Side-chain swaps in a minibinder against CKL_1327

The target was the UPF0473 protein CKL_1327 from Clostridium kluyveri.

Target sequence: MENDVSSLMLEDEKGDKVKFQVVTKFDIEDREYIIVVPEENEDSKEAIVLKIVEGEDGREAFITVEDDEEFNQVSEVYEALFND

Starting binder sequence: RHFDFDSAYLAVAYDSLYDRLQSMVSKGKAEFLEEIEDEDGNIYLLYRFRTKSGFTVYILVRIEQ

Backbone model:
């Protein structure tokens, strides 16, 4: 069974739903991440890396990377892929 | 907390990763593992590489048809 990760709906701080286009999925060791781009904010062209975790109800949840060492690892992958 | 990448990085992120990963494979920095087709007929290429710090990364690249 394949998850539909080509697009993703998340809520912003106002409670509005924002649609993201999933650029790619990658694993660092056994941790899973996605890179997403907001469809409504394509003019800003910001990319966001989210971590895939298991929520309290057993469903997938997407969170920001809060640990500094983990953020450095994710940044290293991003640089390898997009910026020599 | 969110990553805030400048526009130069975002422009690269919209390009196909296929060319980038094929270049890495040709330099011996990455390895192509397999081609995956989902039930809708989308084709993905699975690659593996190591970061400079030595962590192993698996990445899927979707090929547009």
């Amino acid at each position: 069974m394949e998850n539909d990760v080509s697009s993703l709906m998340l809520e912003d701080e106002k409670g509005d739903k924002v649609k993201f286009q999933v650029v790619t999925k990658f694993d660092i060791e056994d941790r899973e991440y996605i890179i997403v781009v907001p469809e409504e904010n394509e003019d800003s062209k910001e990319a966001i890396v989210l971590k895939i975790v298991e929520g309290e109800d057993g469903r997938e949840a997407f969170i920001t990377v809060e640990d500094d060492e983990e953020f450095n690892q994710v940044s290293e992958v991003y640089e390898a892929l997009f910026n020599d | 907390r969110h990553f805030d990448f400048d526009s130069a990085y975002l422009a690269v992120a919209y390009d196909s990763l296929y060319d980038r990963l094929q270049s890495m494979v040709s330099k011996g920095k990455a390895e192509f593992l397999e081609e995956i087709e989902d039930e809708d007929g989308n084709i993905y290429l699975l690659y593996r590489f190591r970061t400079k710090s030595g962590f192993t990364v698996y990445i899927l690249v979707r090929i547009e048809q």

All structures and binding changes were predicted by computation rather than measured.

1. For this binder, Y58R was predicted to help binding. On the binder's third strand, Tyr58 had met target Asp27 only through a backbone hydrogen bond. Arginine kept that bond and added packing and a salt bridge, so pairing opposite charges plausibly helped in this setting. The swap was carried forward.

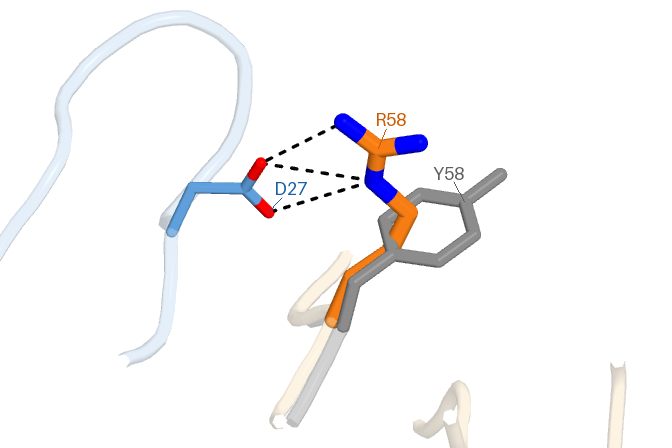
Y58R beside target Asp27, with the old side chain gray, the new one orange and the target blue. In every panel, a dashed line is a polar contact in that particular model; the text counts only contacts that most of the models share.

2. Introduced into this binder, R1P/D4P/F5A/A11E was a neutral change for predicted binding. Pro4, in the binder's opening loop, removed a negative charge near target Glu13, and Glu11, in its first helix, lay against target Phe82. However, the binder shifted and its Arg20 lost a salt bridge to target Asp84, perhaps offsetting the gains. The swaps were dropped.

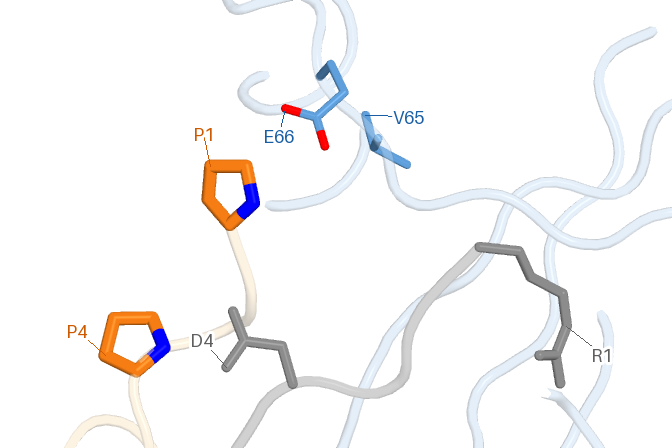
R1P/D4P near target Val65 and Glu66, with the old binder laid onto the new pose.

3. Put simply, L17V/M24I/T56H/I59W made the modelled binder stick far less tightly, and it was discarded. Binder Leu17 and Ile59 had together covered target Thr24, Phe26, Leu81 and Phe82. Shrinking one while enlarging the other may have spoiled this largely nonpolar fit, but the variant could not be placed reliably and no single swap could be blamed.

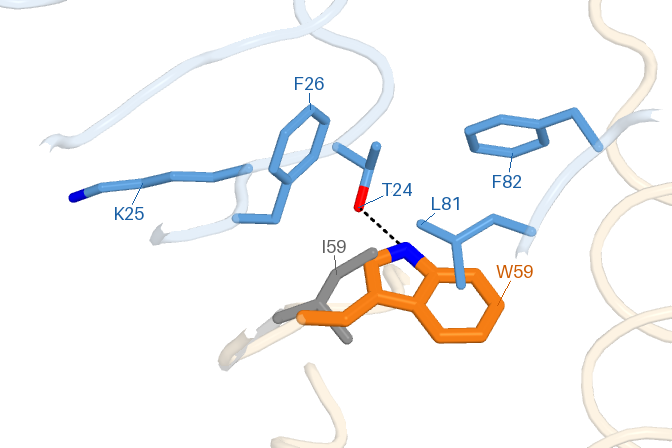
I59W with target Thr24, Phe26, Leu81 and Phe82.

4. Consider T56P, which tended to leave predicted binding alone. Proline preserved the bond between the binder's third-strand backbone and that of target Glu29, and rested against that residue. Since proline has no amide hydrogen, the pairing presumably needed only its carbonyl. The pose shifted, binder Phe55 left target Ile28, and the swap was not kept.

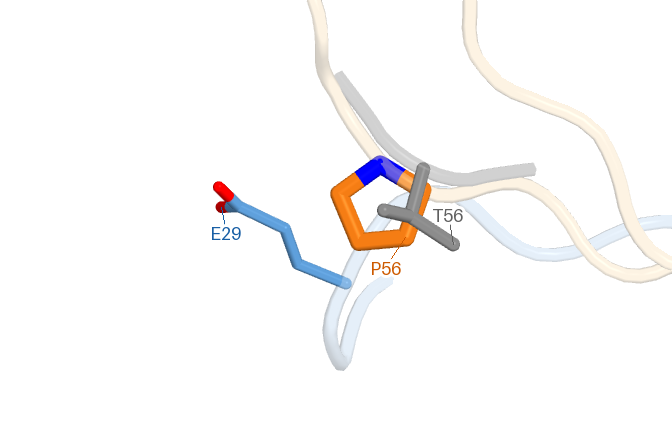
T56P beside target Glu29.

5. The binder bearing L10P/I36M/F55L was predicted to stick slightly better than the best design so far, and replaced it. On the third strand, binder Leu55 touched target Ile28, Glu29 and Gln73 as phenylalanine had, suggesting that no ring was needed. Binder Pro10 traded leucine's packing and its bond to target Ala47 for a backbone hydrogen bond to target Tyr78, while binder Met36 made no lasting contact. These changes did not clearly explain the gain.

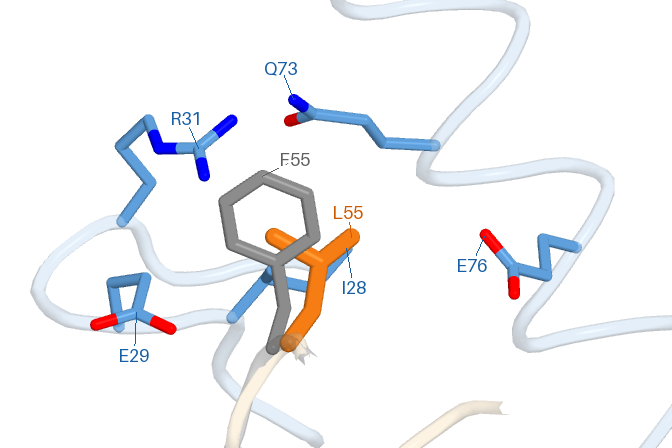
F55L among target Ile28, Glu29 and Gln73.

6. According to the structural model, H2N/F5A/L21M/E35R left binding essentially unaffected. In the binder's opening loop, Asn2 reproduced histidine's hydrogen bond to the backbone of target Asp12, one polar group standing in for another. Binder Ala5 lost phenylalanine's contact with target Ile48, and the other swaps touched the target little or not at all. None was retained.

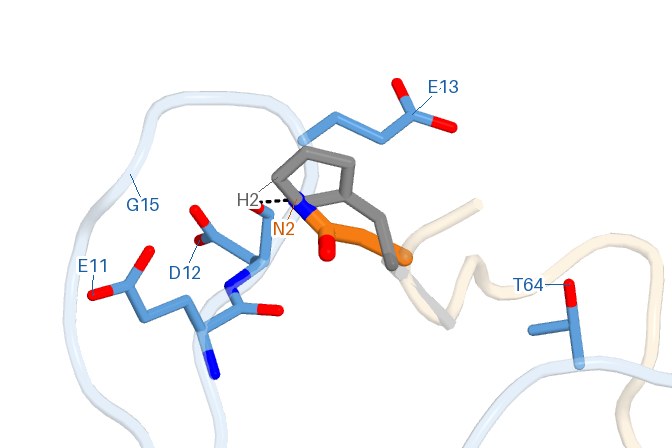
H2N beside target Glu11, Asp12 and Glu13.

7. For this binder, F3R/P10F/A11V/V12Y was computed to be binding-neutral. Binder Arg3 formed a salt bridge with target Glu66 but gave up nonpolar contacts with target Phe20, Ile48 and Leu50. In the binder's first helix, Phe10 settled against target Val49, Phe71 and Tyr78, and Tyr12 reached target Val23 and Val37. Packing seemed to have been relocated without net benefit, and the variant was set aside.

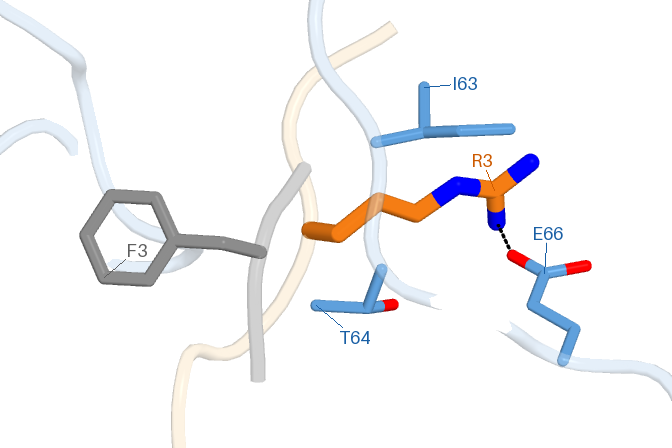
F3R near target Ile63, Thr64 and Glu66, with the old binder laid onto the new pose.

8. Introduced together, R1N/S7M/A11Y/I59Y made little difference to predicted binding and was not adopted. Binder Tyr59 still met target Phe26 and Leu81 and added Thr24 and Val77, showing that a ring could fit there. Binder Tyr11 reached target Val23 and Val37. Yet binder Leu17 lost its hold on target Thr24 and Leu81, possibly cancelling the extra packing.

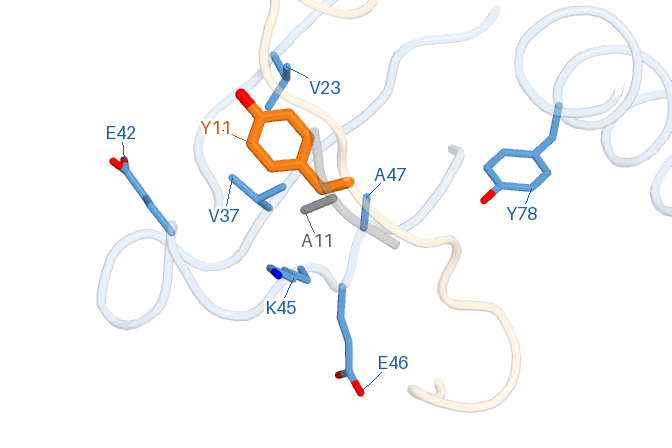
A11Y among target Val23, Val37 and Lys45.

9. Put simply, R1P/F5A/Y14Q/E64P made the modelled binder stick slightly more tightly, and the set was kept. In the binder's first helix, Tyr14 had only grazed target Val23, whereas the flexible glutamine lay against it and hydrogen-bonded to its backbone. Binder Pro1 met target Leu10 and paired with the backbone of target Glu11. Either could have contributed, while binder Ala5 and Pro64 made no stable contact.

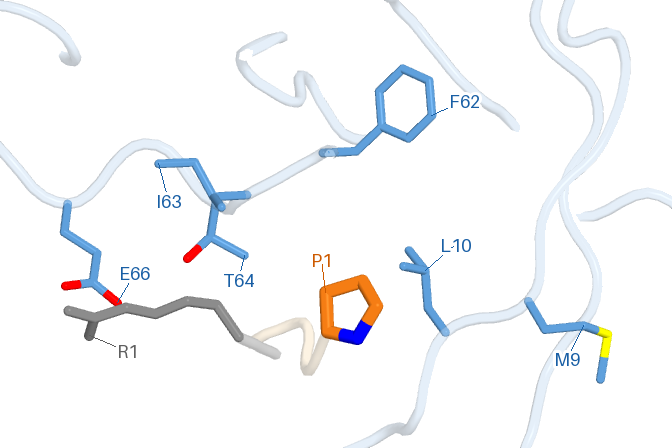
R1P near target Met9, Leu10 and Phe62.

10. Consider D4P/Y9P/P10L/A11D, which tended to leave computed binding unchanged. Removing the binder's Tyr9 cost its packing against target Val49, Phe71, Val74 and Tyr78, and its backbone bond to target Ala47. The binder shifted, however, so that its Phe3 took over that bond and its Pro1 reached target Phe71. This rearrangement may have absorbed the loss. The swaps were dropped.

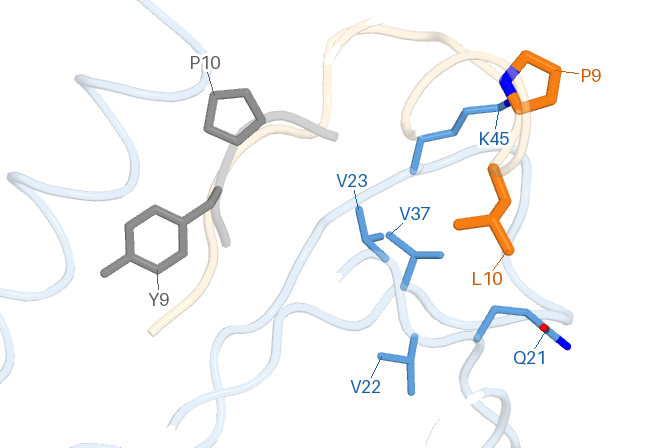
Y9P/P10L near target Gln21, Val23 and Lys45, with the old binder laid onto the new pose.

11. The binder bearing H2N/V12E/A13M/R20K was predicted to stick better than the best design so far, and succeeded it. In the binder's first helix, Glu12 abandoned valine's contacts with target Tyr78 and Phe82, but the long, nonpolar Met13 reached target Val23 and Phe82, which alanine had not. Binder Lys20 kept the salt bridge to target Asp84, and binder Asn2 hydrogen-bonded to target Glu46. The pose also shifted, bringing binder Phe3 to target Ala47 and Val49. The credit could not be divided among the swaps.

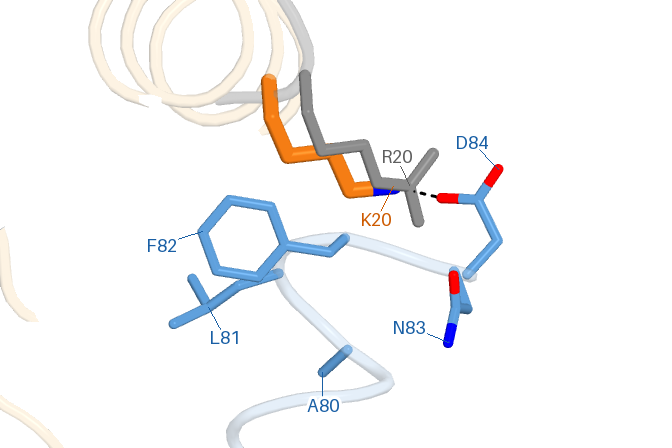
R20K near target Ala80, Leu81 and Asp84.

12. According to the structural model, D4P left binding about the same. This binder loop position hydrogen-bonded to target Tyr78 through its backbone with either residue, which probably explained why the side chain mattered little. Aspartate stayed.

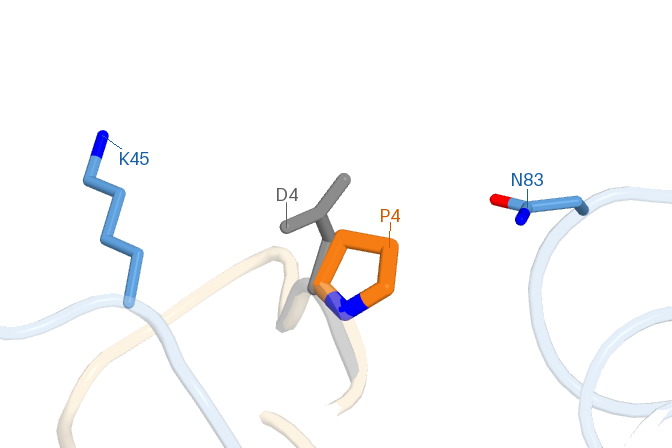
D4P with target Lys45 and Asn83.

13. For this binder, the reversal R58Y was binding-neutral in the prediction. Tyrosine lost the salt bridge and packing with target Asp27 but preserved the backbone pairing. New hydrogen bonds from binder Glu39 and Asn42 to target Met1 and Asp4 may have compensated. Arginine was retained, although its earlier advantage appeared to depend on the surrounding design.

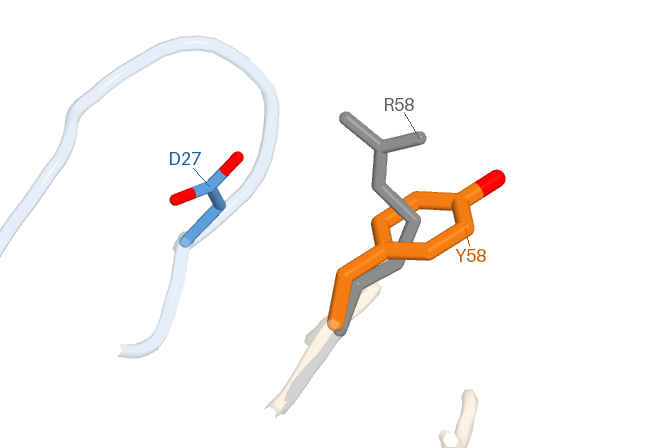
R58Y beside target Asp27.

14. Introduced into this binder, D4P/Y9P/D15E/S16M was a neutral change for modelled binding. The new loop prolines only brushed the target, as did binder Met16 in the first helix, and binder Glu15 found no steady partner. Such peripheral side chains presumably had little to offer, and the variant was passed over.

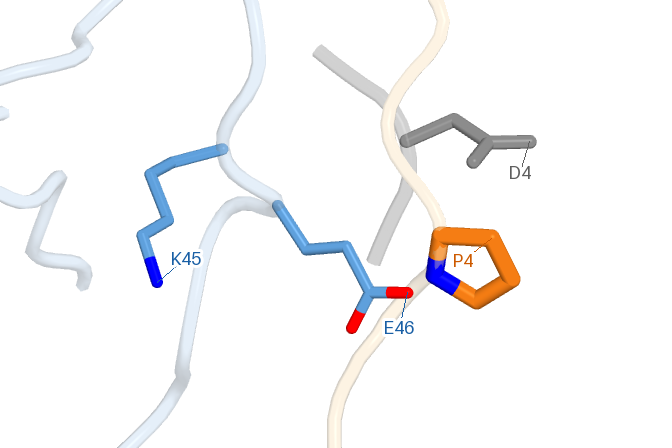
D4P near target Lys45 and Glu46.

15. Put simply, A8V/P10T/T56Y/L60S left the binder expected to stick much as before, and it was not kept. Binder Thr10 gained hydrogen bonds to target Asp4 and Gln21, while binder Lys20 lost its salt bridge. On the binder's third strand, Tyr56 and Ser60 maintained backbone pairing with target Glu29 and Lys25, respectively, suggesting that these positions worked mainly through the main chain.

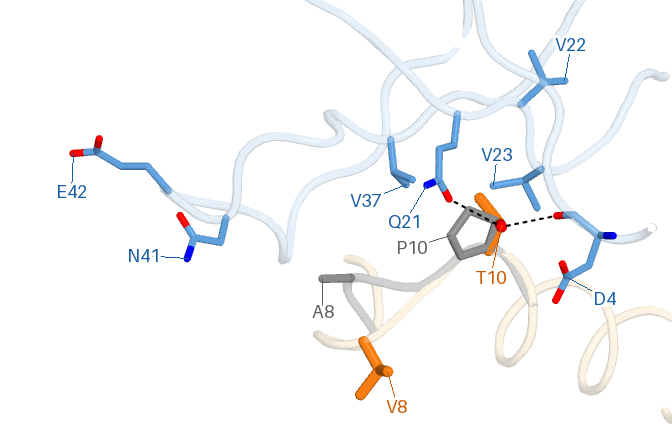
P10T/A8V near target Asp4, Gln21, Val23 and Glu42.

The best design overall was variant 11, which carried Y58R, L10P/I36M/F55L, R1P/F5A/Y14Q/E64P and H2N/V12E/A13M/R20K. It was predicted to bind far better than the starting design, through a confidently modelled interface.

Final binder sequence: PNFDADSAYPAEMQDSLYDKLQSMVSKGKAEFLEEMEDEDGNIYLLYRFRTKSGLTVRILVRIPQ

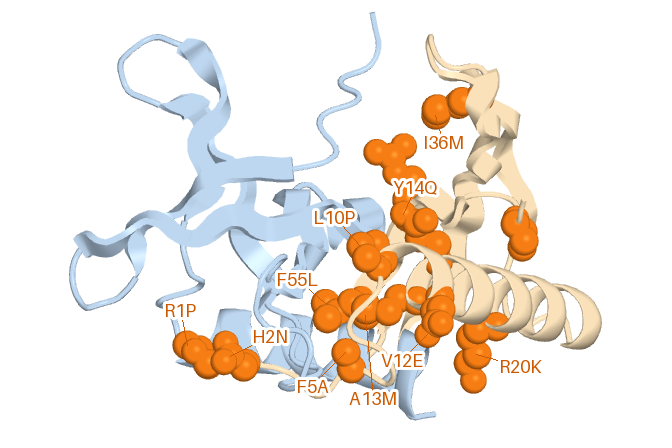
The final complex, with the target pale blue, the binder pale orange and side chains that differ from the start as orange spheres.

The predictions favored a binder strand whose backbone at positions 56, 58 and 60 paired with target Glu29, Asp27 and Lys25. Side chains there could vary, with arginine at 58 helpful in one setting and dispensable in another. The neighboring binder residues Leu55, Val57 and Ile59 supplied nonpolar contact with target Ile28, Phe26, Val77 and Leu81, while the small hydroxyl side chains of binder Thr51 and Ser53 bonded to target Glu76.

On the binder's first helix, the favored design placed nonpolar Met13 and Leu17 over target Val23, Leu81 and Phe82, a hydrogen-bonding residue at 14, and a positive charge at 20 facing target Asp84. In the opening loop, the ring of binder Phe3 covered target Val49, Phe71, Val74 and Tyr78. Most of these preferences were inferred from contacts and grouped swaps. The predictions gave little reason to alter peripheral side chains or add rings at the expense of existing packing, and argued most strongly against the combination that shrank binder Leu17 while putting tryptophan at 59.